# Mutating a two-helix minibinder against a PadR-family protein

The target was the transcription regulator PadR N-terminal domain-containing protein.

Target sequence: MRGLLSFSILWLLLKKDMYGQELADELGRMRGTKPTPGTLYPALGELESSGQVEWIRKGRKKVYRLTEEGRRGALEACRYFCSAYGDIFREFTEAPKDEIEAQT

Starting binder: MSEEEREVVELLRKYKPYADRFEERIERIAREATDPQQRRFVEFGREMIAFFRFLEDLFEELEQ

Co-folded model of the target and the binder:
């Protein structure tokens, strides 16, 4: 099963193509801690194996980008998370405190 | 901007008022939290908000 790291990679690549080091830096800003190479590159490999990410070589480095399948999957995941979290936000904020306590 | 991207933007706009209110409640609970379970709930709620804000920022750039 793909974790939050994989979704974060897909979402960053929606913005632009990136080198691995760029991805690590942006993931650090987004998640508070930068993934190690031993965590990042296996996740990129899984995304590549599943056909969601590809790369081209520029010099000695790989530039990663979404495939068409990866773009569609990233946007589908965005819709899923928006709806799931949005429903939680709505239900939590619309339920009266006394009503919630009475039902426990 | 693609139709799929517009759908995400619409969902973000739809839920933004609820995300804002949820954040206010989480921060109120954080000020009153006295036990580890309340603090874990606050941490989880803050993480959900952080993901929502990240998506807002990502798609705001696409609209500009």
């Amino acid at each position: 099963m793909r974790g939050l790291l994989s979704f974060s990679i897909l979402w960053l690549l929606l913005k632009k193509d990136m080198y691995g080091q760029e991805l690590a830096d942006e993931l650090g800003r987004m998640r508070g801690t930068k993934p190690t190479p031993g965590t990042l590159y296996p996740a990129l490999g899984e995304l590549e194996s599943s056909g969601q990410v590809e790369w081209i070589r520029k010099g000695r480095k790989k530039v990663y980008r979404l495939t068409e399948e990866g773009r569609r999957g990233a946007l589908e995941a965005c819709r899923y998370f928006c709806s799931a979290y949005g429903d939680i936000f709505r239900e939590f904020t619309e339920a009266p405190k006394d009503e919630i306590e009475a039902q426990t | 901007m693609s139709e799929e991207e517009r759908e995400v933007v619409e969902l973000l706009r739809k839920y933004k008022p609820y995300a804002d209110r949820f954040e206010e409640r989480i921060e109120r609970i954080a000020r009153e939290a006295t036990d580890p379970q309340q603090r874990r709930f606050v941490e989880f709620g803050r993480e959900m908000i952080a993901f929502f804000r990240f998506l807002e920022d990502l798609f705001e750039e696409l609209e500009q």

All structures and binding effects described here were computed, not measured.

## 1. Mutant Y18A, I29V

Following Y18A and I29V, the predicted complex was less stable than with the starting binder, which remained the reference. On helix 1, Y18 had lain against target F89, R90 and E94, and alanine no longer reached E94. I29 had only grazed target F92, while valine made no steady contact, and binder R25 also stopped packing on F92. Both changes removed bulk, so reduced coverage of this end of the site was a plausible cause.

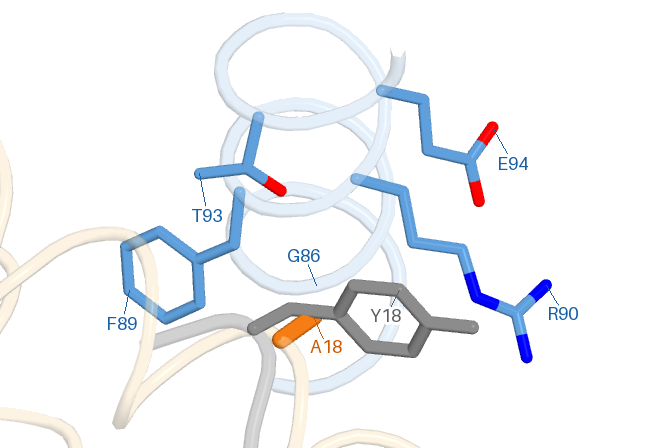
Y18A beside target F89, R90 and E94, with the old side chain in gray, the new one in orange and target residues in blue. In every panel, a dashed line is a polar contact in that particular model; the text goes by what most predictions agree on, which may be fewer bonds.

## 2. Mutant A19E, F22V, E47Y

The binder with A19E, F22V and E47Y was a far weaker predicted hit than the reference, and could not be reliably placed on the target. A19 had touched target F89, and F22 had covered both F89 and F92, whereas E47 on helix 2 had no steady partner. Putting a carboxylate beside those rings while shrinking the neighboring phenylalanine probably spoiled a hydrophobic patch.

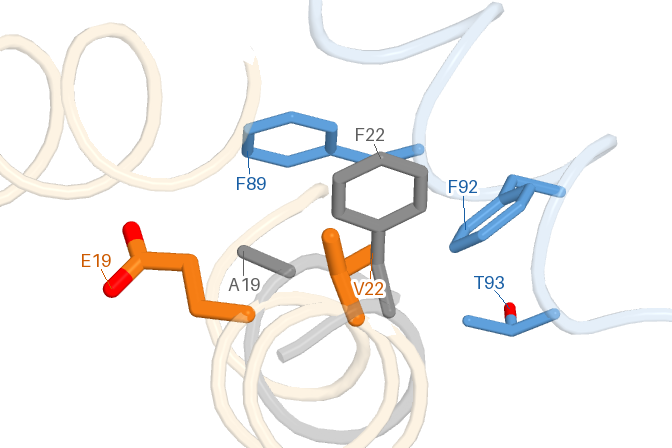
F22V and A19E near target F89, F92 and T93.

## 3. Mutant V8I, L11I, F51D

With V8I, L11I and F51D applied, predicted binding was enhanced, and this mutant became the reference. On helix 2, F51 had rested on target L4, W11 and Y85. Aspartate gave up L4 but added a salt bridge to target R31 and a hydrogen bond to Y85, suggesting that this pocket rewarded a polar group able to pair with both.

On helix 1, position 8 shifted from target C78 to L75 and R79, while position 11 kept C82 and let go of R79. The aspartate offered the most obvious explanation, but it was not tested alone.

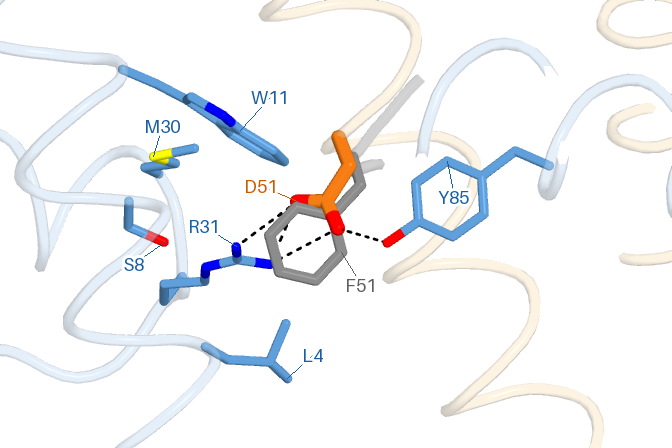
F51D among target L4, W11, R31 and Y85.

## 4. Mutant E7Q, F22V, I49V

E7Q, F22V and I49V on the binder sent predicted binding down, and were dropped. Q7 hydrogen-bonded to target R79, where E7 had packed. V22 still touched target F89 and F92, and V49 still touched F89, but smaller side chains may have filled that space less well. Elsewhere, binder Y15 lost touch with target D87, and binder Y18 with target E94.

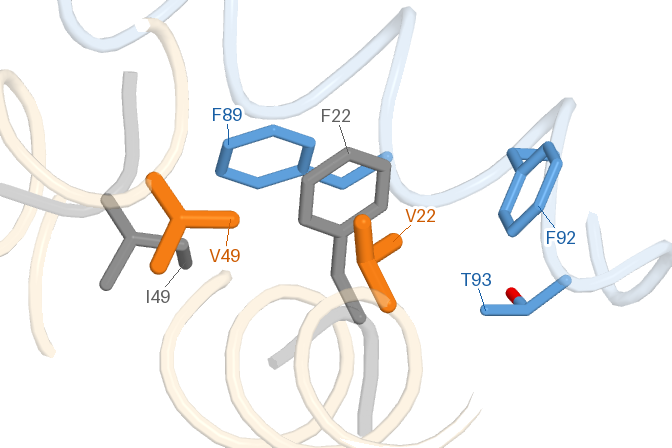
F22V and I49V beside target F89, F92 and T93.

## 5. Mutant Y15D, R25N, L62F

What happened to predicted binding with Y15D, R25N and L62F was that it fell sharply. Y15, midway along helix 1, had covered target G86 and D87 and hydrogen-bonded to D87. Aspartate kept G86 and formed a salt bridge with target R90, but lost D87. N25 preserved the hydrogen bond to the backbone of target F92 without the arginine's packing on F92 and T93.

F62 made fuller contact with target L14 than leucine had. Apparently neither that nor the new salt bridge made up for shortening the helix 1 side chains, and the reference stood.

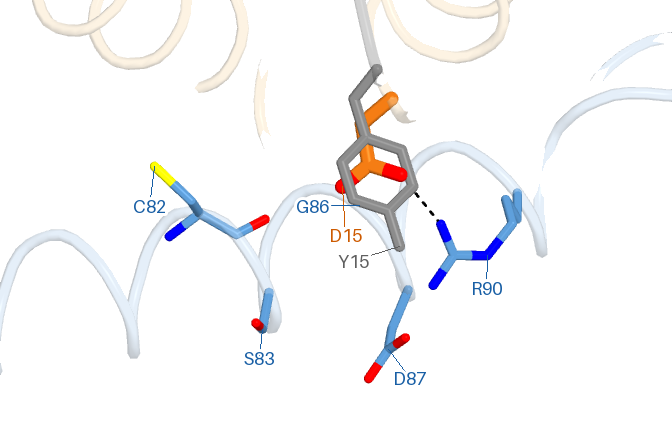
Y15D near target G86, D87 and R90.

## 6. Mutant L12P, Y18L, F54W

Predicted binding after L12P, Y18L and F54W was stronger, so all three were carried forward. The larger ring of W54 kept the phenylalanine's contacts with target W11, L12 and M30 and also reached S8. L18 traded target E94 for G86 while staying on F89 and R90. P12 touched target C78 as well as C82, and binder I8 picked up target L14 and A74 in place of R79.

Closer hydrophobic fit may have outweighed the loss of the hydrogen bond from binder Y15 to target D87. Proline usually strains a helix, though, and it could have been merely tolerated here.

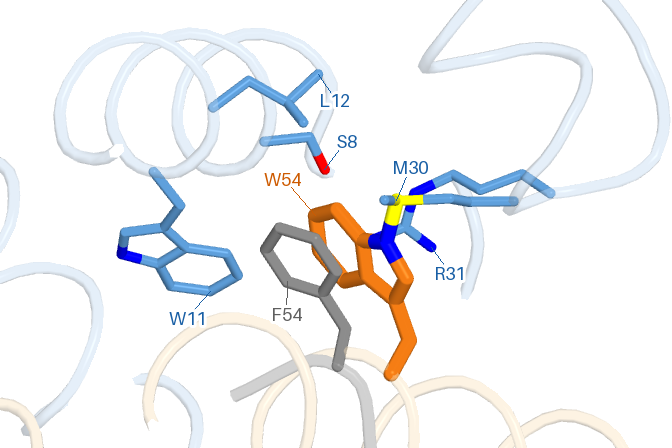
F54W against target S8, W11, L12 and M30.

## 7. Mutant E4D, M48E, L55Q

Following E4D, M48E and L55Q, the modelled complex was much less stable, with no dependable binding arrangement. Binder E4 had lain against target R71. On helix 2, M48 had sat among target Y85, I88 and F89, and L55 against W11 and F81. Burying charged or polar groups in such greasy surroundings costs them their water, which likely mattered more than the conservative change at position 4.

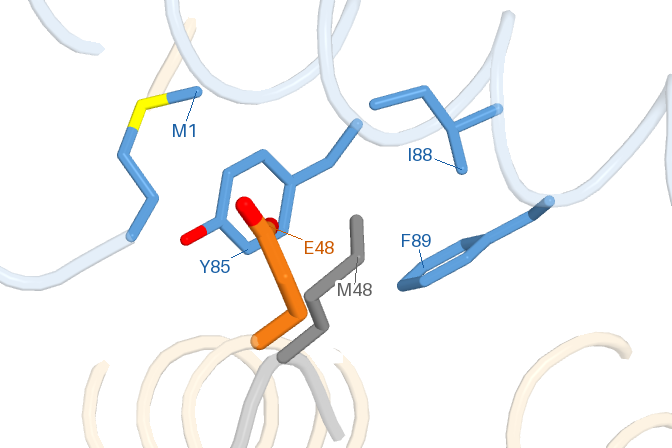
M48E near target Y85, I88 and F89, with the mutant overlaid on the reference pose.

## 8. Mutant Y15N, R21I

The binder with Y15N and R21I came out as a much weaker predicted hit, and its position on the target was uncertain. Y15 had spanned target C82, S83 and G86, while R21 only brushed T93. Suspicion therefore fell mainly on position 15. A glycine leaves a flat spot on a helix that a ring can cover, and asparagine, like aspartate earlier, was probably too small for the job.

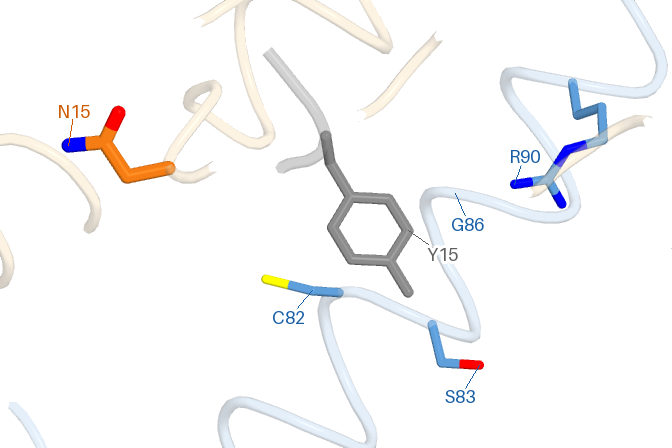
Y15N near target C82, S83 and G86, with the mutant overlaid on the reference pose.

## 9. Mutant P12V, D51A

With P12V and D51A applied, binding was presumably reduced, and by a large margin in the prediction. V12 made no steady contact where proline had touched target C78 and C82. A51 rested on target L4 and F81, but lost both the salt bridge to R31 and the hydrogen bond to Y85. That fitted an anchoring role for D51, although both sites were weakened at once. Neither change was kept.

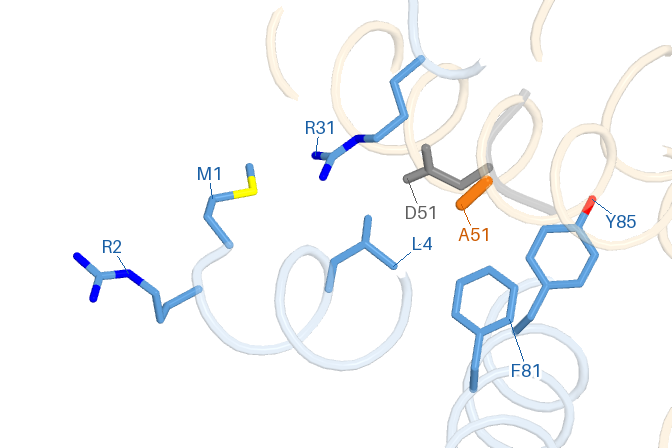
D51A beside target L4, R31, F81 and Y85.

## 10. Mutant R25Q, F59Y

R25Q and F59Y on the binder left predicted binding below the reference. Q25 settled against target F92, which arginine had only skimmed. Near the end of helix 2, F59 had packed on target W11 and C78, but tyrosine scarcely reached W11, and binder L62 came away from target L14. The added hydroxyl may have fitted this nonpolar spot poorly, despite a new hydrogen bond from binder S2 to target R71.

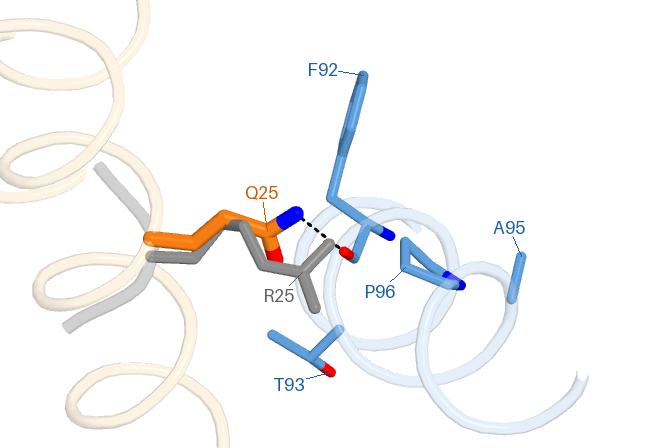
R25Q near target F92, T93 and A95.

## 11. Mutant I11K, R25G, F41Y

With I11K, R25G and F41Y, what predicted binding did was drop steeply, leaving no trustworthy pose. I11 had nestled against target C78, R79 and C82, so lysine would have brought a positive charge close to an arginine. R25 had made only light contact, but glycine could have loosened helix 1. F41 had rested on target F92, where a hydroxyl might have been unwelcome. Any of these could have contributed.

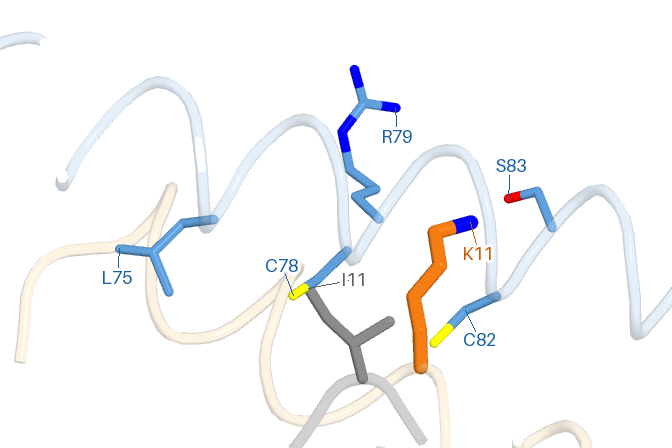
I11K beside target C78, R79 and C82.

## 12. Mutant R25K, M48E, F59L

Binding after R25K, M48E and F59L was predicted to be far weaker, and no reliable pose emerged. R25K preserved the charge at a lightly engaged position, while F59L removed a ring from target W11 and C78. M48E again aimed a carboxylate at target Y85, I88 and F89, and its presence in two such collapses made it the leading suspect.

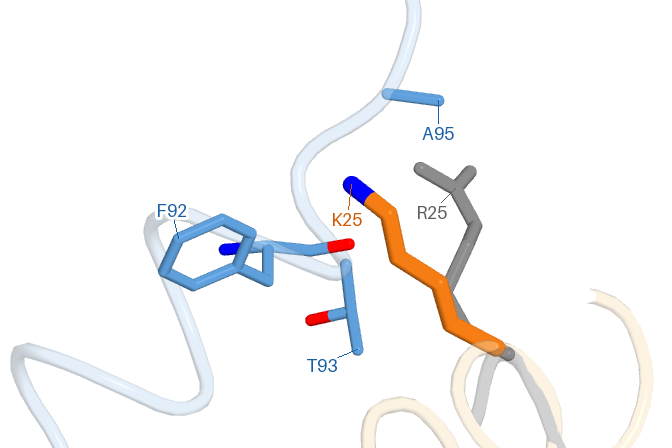
R25K near target F92, T93 and A95, with the mutant overlaid on the reference pose.

## 13. Mutant E56H, L62I

Following E56H and L62I, the predicted complex was more stable, and this became the new reference. Position 56 made no steady target contact before or after, and I62 touched target L14 and K15 just as leucine had. Elsewhere, binder E5 gained target L75, binder L58 gained target L12, and binder I8 moved from target L14 to R79. Binder E7 lost target L75 and its salt bridge to R79. The contacts suggested some resettling but did not really explain the gain.

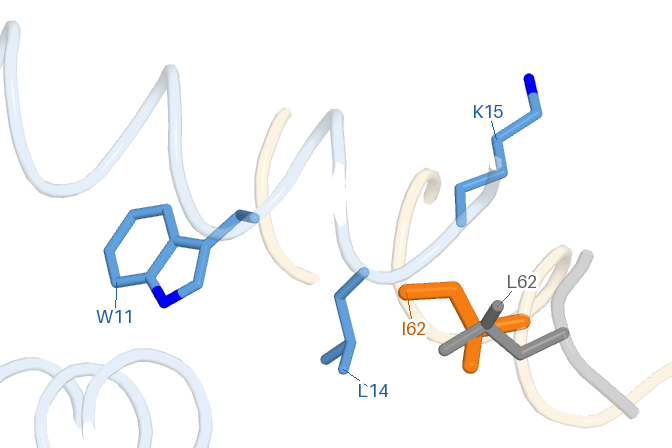
L62I beside target W11, L14 and K15.

## 14. Mutant L18Y, D51E

The binder with L18Y and D51E was a far weaker hit than the reference in the prediction. Y18 stayed on target F89 and R90 but lost G86. E51 had the same charge as aspartate, yet formed neither the R31 salt bridge nor the Y85 hydrogen bond, and only grazed target M1, F81 and Y85. One extra methylene seemed enough to misplace the carboxylate, although the tyrosine may have shared the blame.

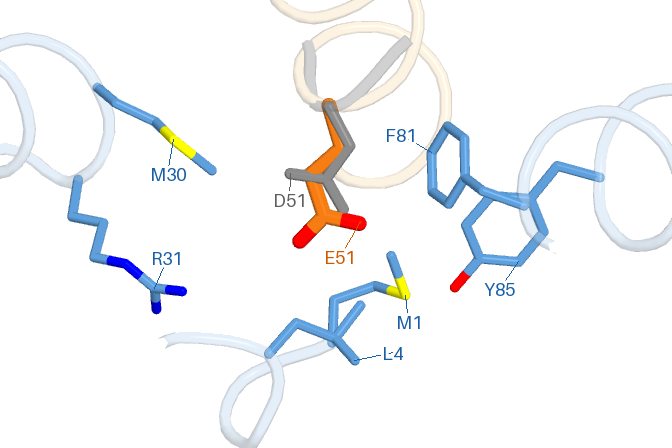
D51E near target M1, R31, F81 and Y85.

## 15. Mutant F22V, R28H, Q38N

With F22V, R28H and Q38N applied, expected binding was greatly reduced. Positions 28 and 38 had no steady target contacts in either form. V22 still touched target F89 and F92, and binder I26, F44 and M48 now reached F92 too, perhaps closing in on the space the ring had left. Since F22V had cost less in mutant 4, the contacts alone did not account for the size of this drop.

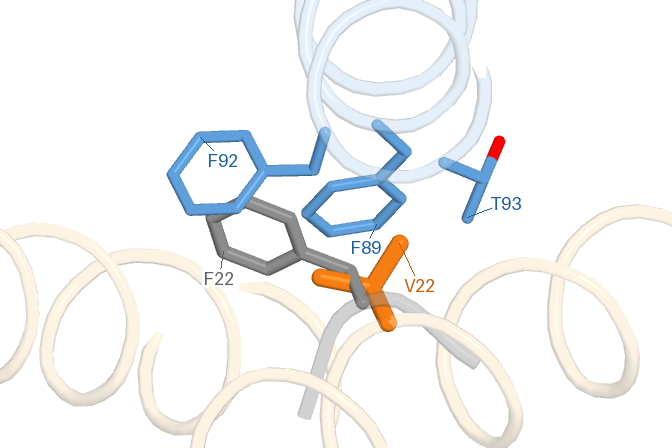
F22V against target F89, F92 and T93.

## 16. Mutant E32M, M48L

E32M and M48L on the binder lowered predicted binding relative to the reference. Position 32 stayed clear of the target. L48 kept target I88 but lost Y85 and F89, and binder L55 left target F81. Binder F52 gained target Y85 and binder R25 hydrogen-bonded to the backbone of target P96, apparently without compensating. Position 48 seemed to need methionine's reach and flexibility as well as its hydrophobicity.

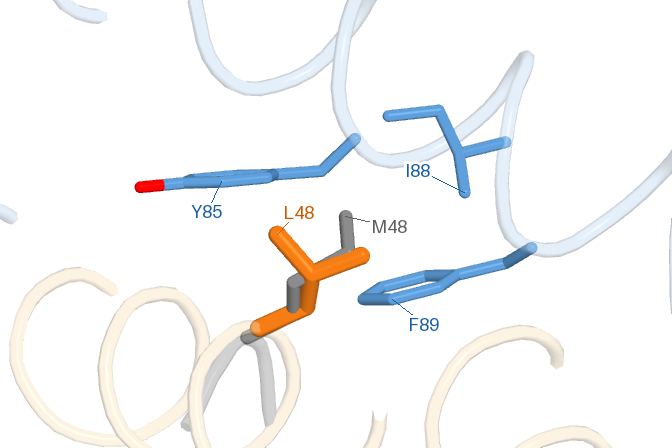
M48L among target Y85, I88 and F89.

## 17. Mutant F22S, E32M

What F22S and E32M did to predicted binding was to cut it heavily. M32 again made no steady contact. S22 kept target F89 but lost F92, and on helix 2, W54 lost target S8 and L58 lost target L12. Although binder I49 gained F89, a small polar side chain looked like a poor substitute for the ring at 22, in line with the valine mutants.

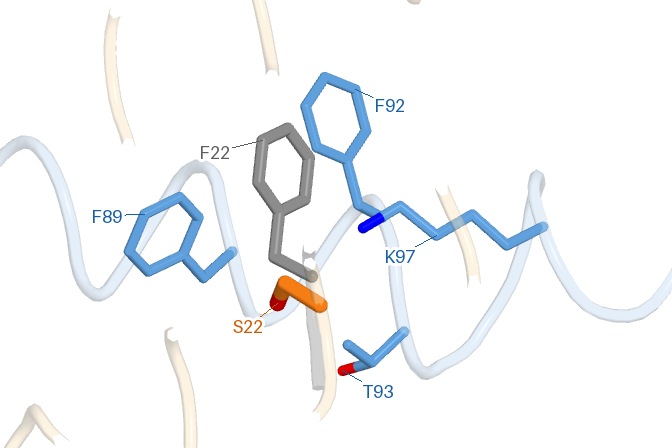
F22S beside target F89 and F92.

## 18. Mutant L18Y, L58S

Computed binding after L18Y and L58S was much weaker. Y18 held only target R90, giving up G86 and F89. L58 had packed against target W11, L12 and K15, and serine offered just a backbone hydrogen bond with K15 in exchange. Hydrophobic contact was thus lost on both helices, which probably outweighed binder I8 gaining target C78.

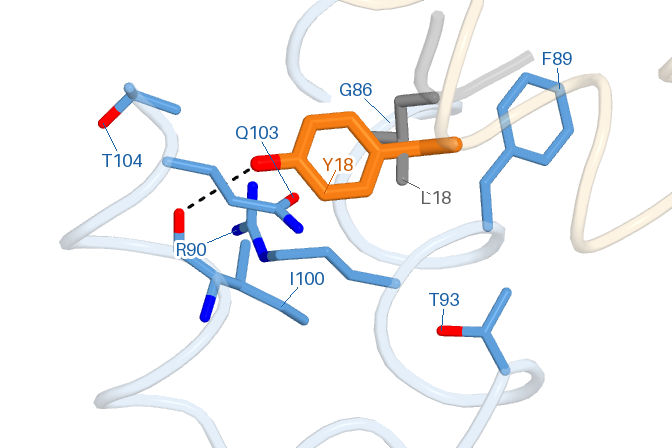
L18Y near target G86, F89 and R90.

## 19. Mutant I8Q, L18M, Q37N

Following I8Q, L18M and Q37N, the predicted complex was far less stable and had no well-defined pose, so the reference stayed. I8 had packed on target L75 and R79, and L18 on G86, F89 and R90, while Q37 had no steady contact. A polar group at 8 was the sharper chemical departure, but a more flexible side chain at 18 might also have hurt.

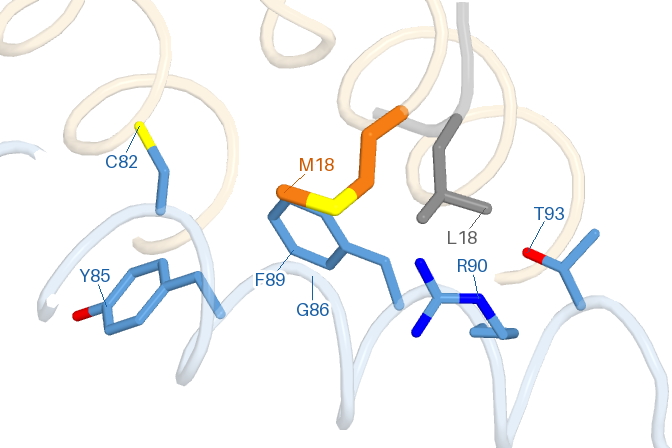
L18M near target G86, F89 and R90, with the mutant overlaid on the reference pose.

## What the predictions favored

The best design was mutant 13, carrying V8I, L11I, L12P, Y18L, F51D, F54W, E56H and L62I. It was predicted to bind far better than the starting binder, with a confidently modelled interface.

Final binder: MSEEEREIVEIPRKYKPLADRFEERIERIAREATDPQQRRFVEFGREMIADFRWLHDLFEEIEQ

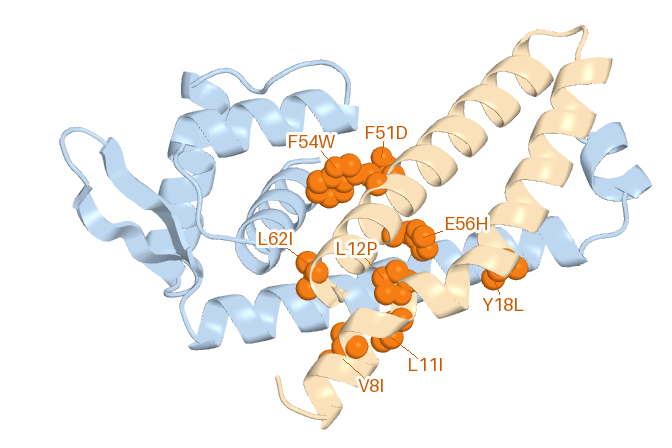
The whole final complex, with the target in pale blue, the binder in pale orange and side chains that differ from the start as orange spheres.

Every mutant combined changes, so the preferences at individual positions were inferences. On binder helix 1, the predictions favored compact nonpolar side chains at 8, 11 and 12, along target L75, C78, R79 and C82. They also favored tyrosine at 15 and leucine at 18 around target G86, followed by a small residue at 19 and phenylalanine at 22 against target F89 and F92.

On helix 2, they favored methionine at 48 against target Y85, I88 and F89, and a hydrophobic cluster of W54, L55, L58, F59 and I62 around target W11, L12, L14 and K15. Between these sat aspartate at 51, which paired with target R31 and Y85 where neither alanine nor glutamate did.

The things to avoid, by these predictions, were shrinking the rings at 15 and 22, changing the length of the acid at 51, and putting polar or charged groups at packing positions such as 8, 11, 48, 55 and 58. The target appeared to want closely fitted hydrophobic surface along both helices, with one well-placed carboxylate facing R31.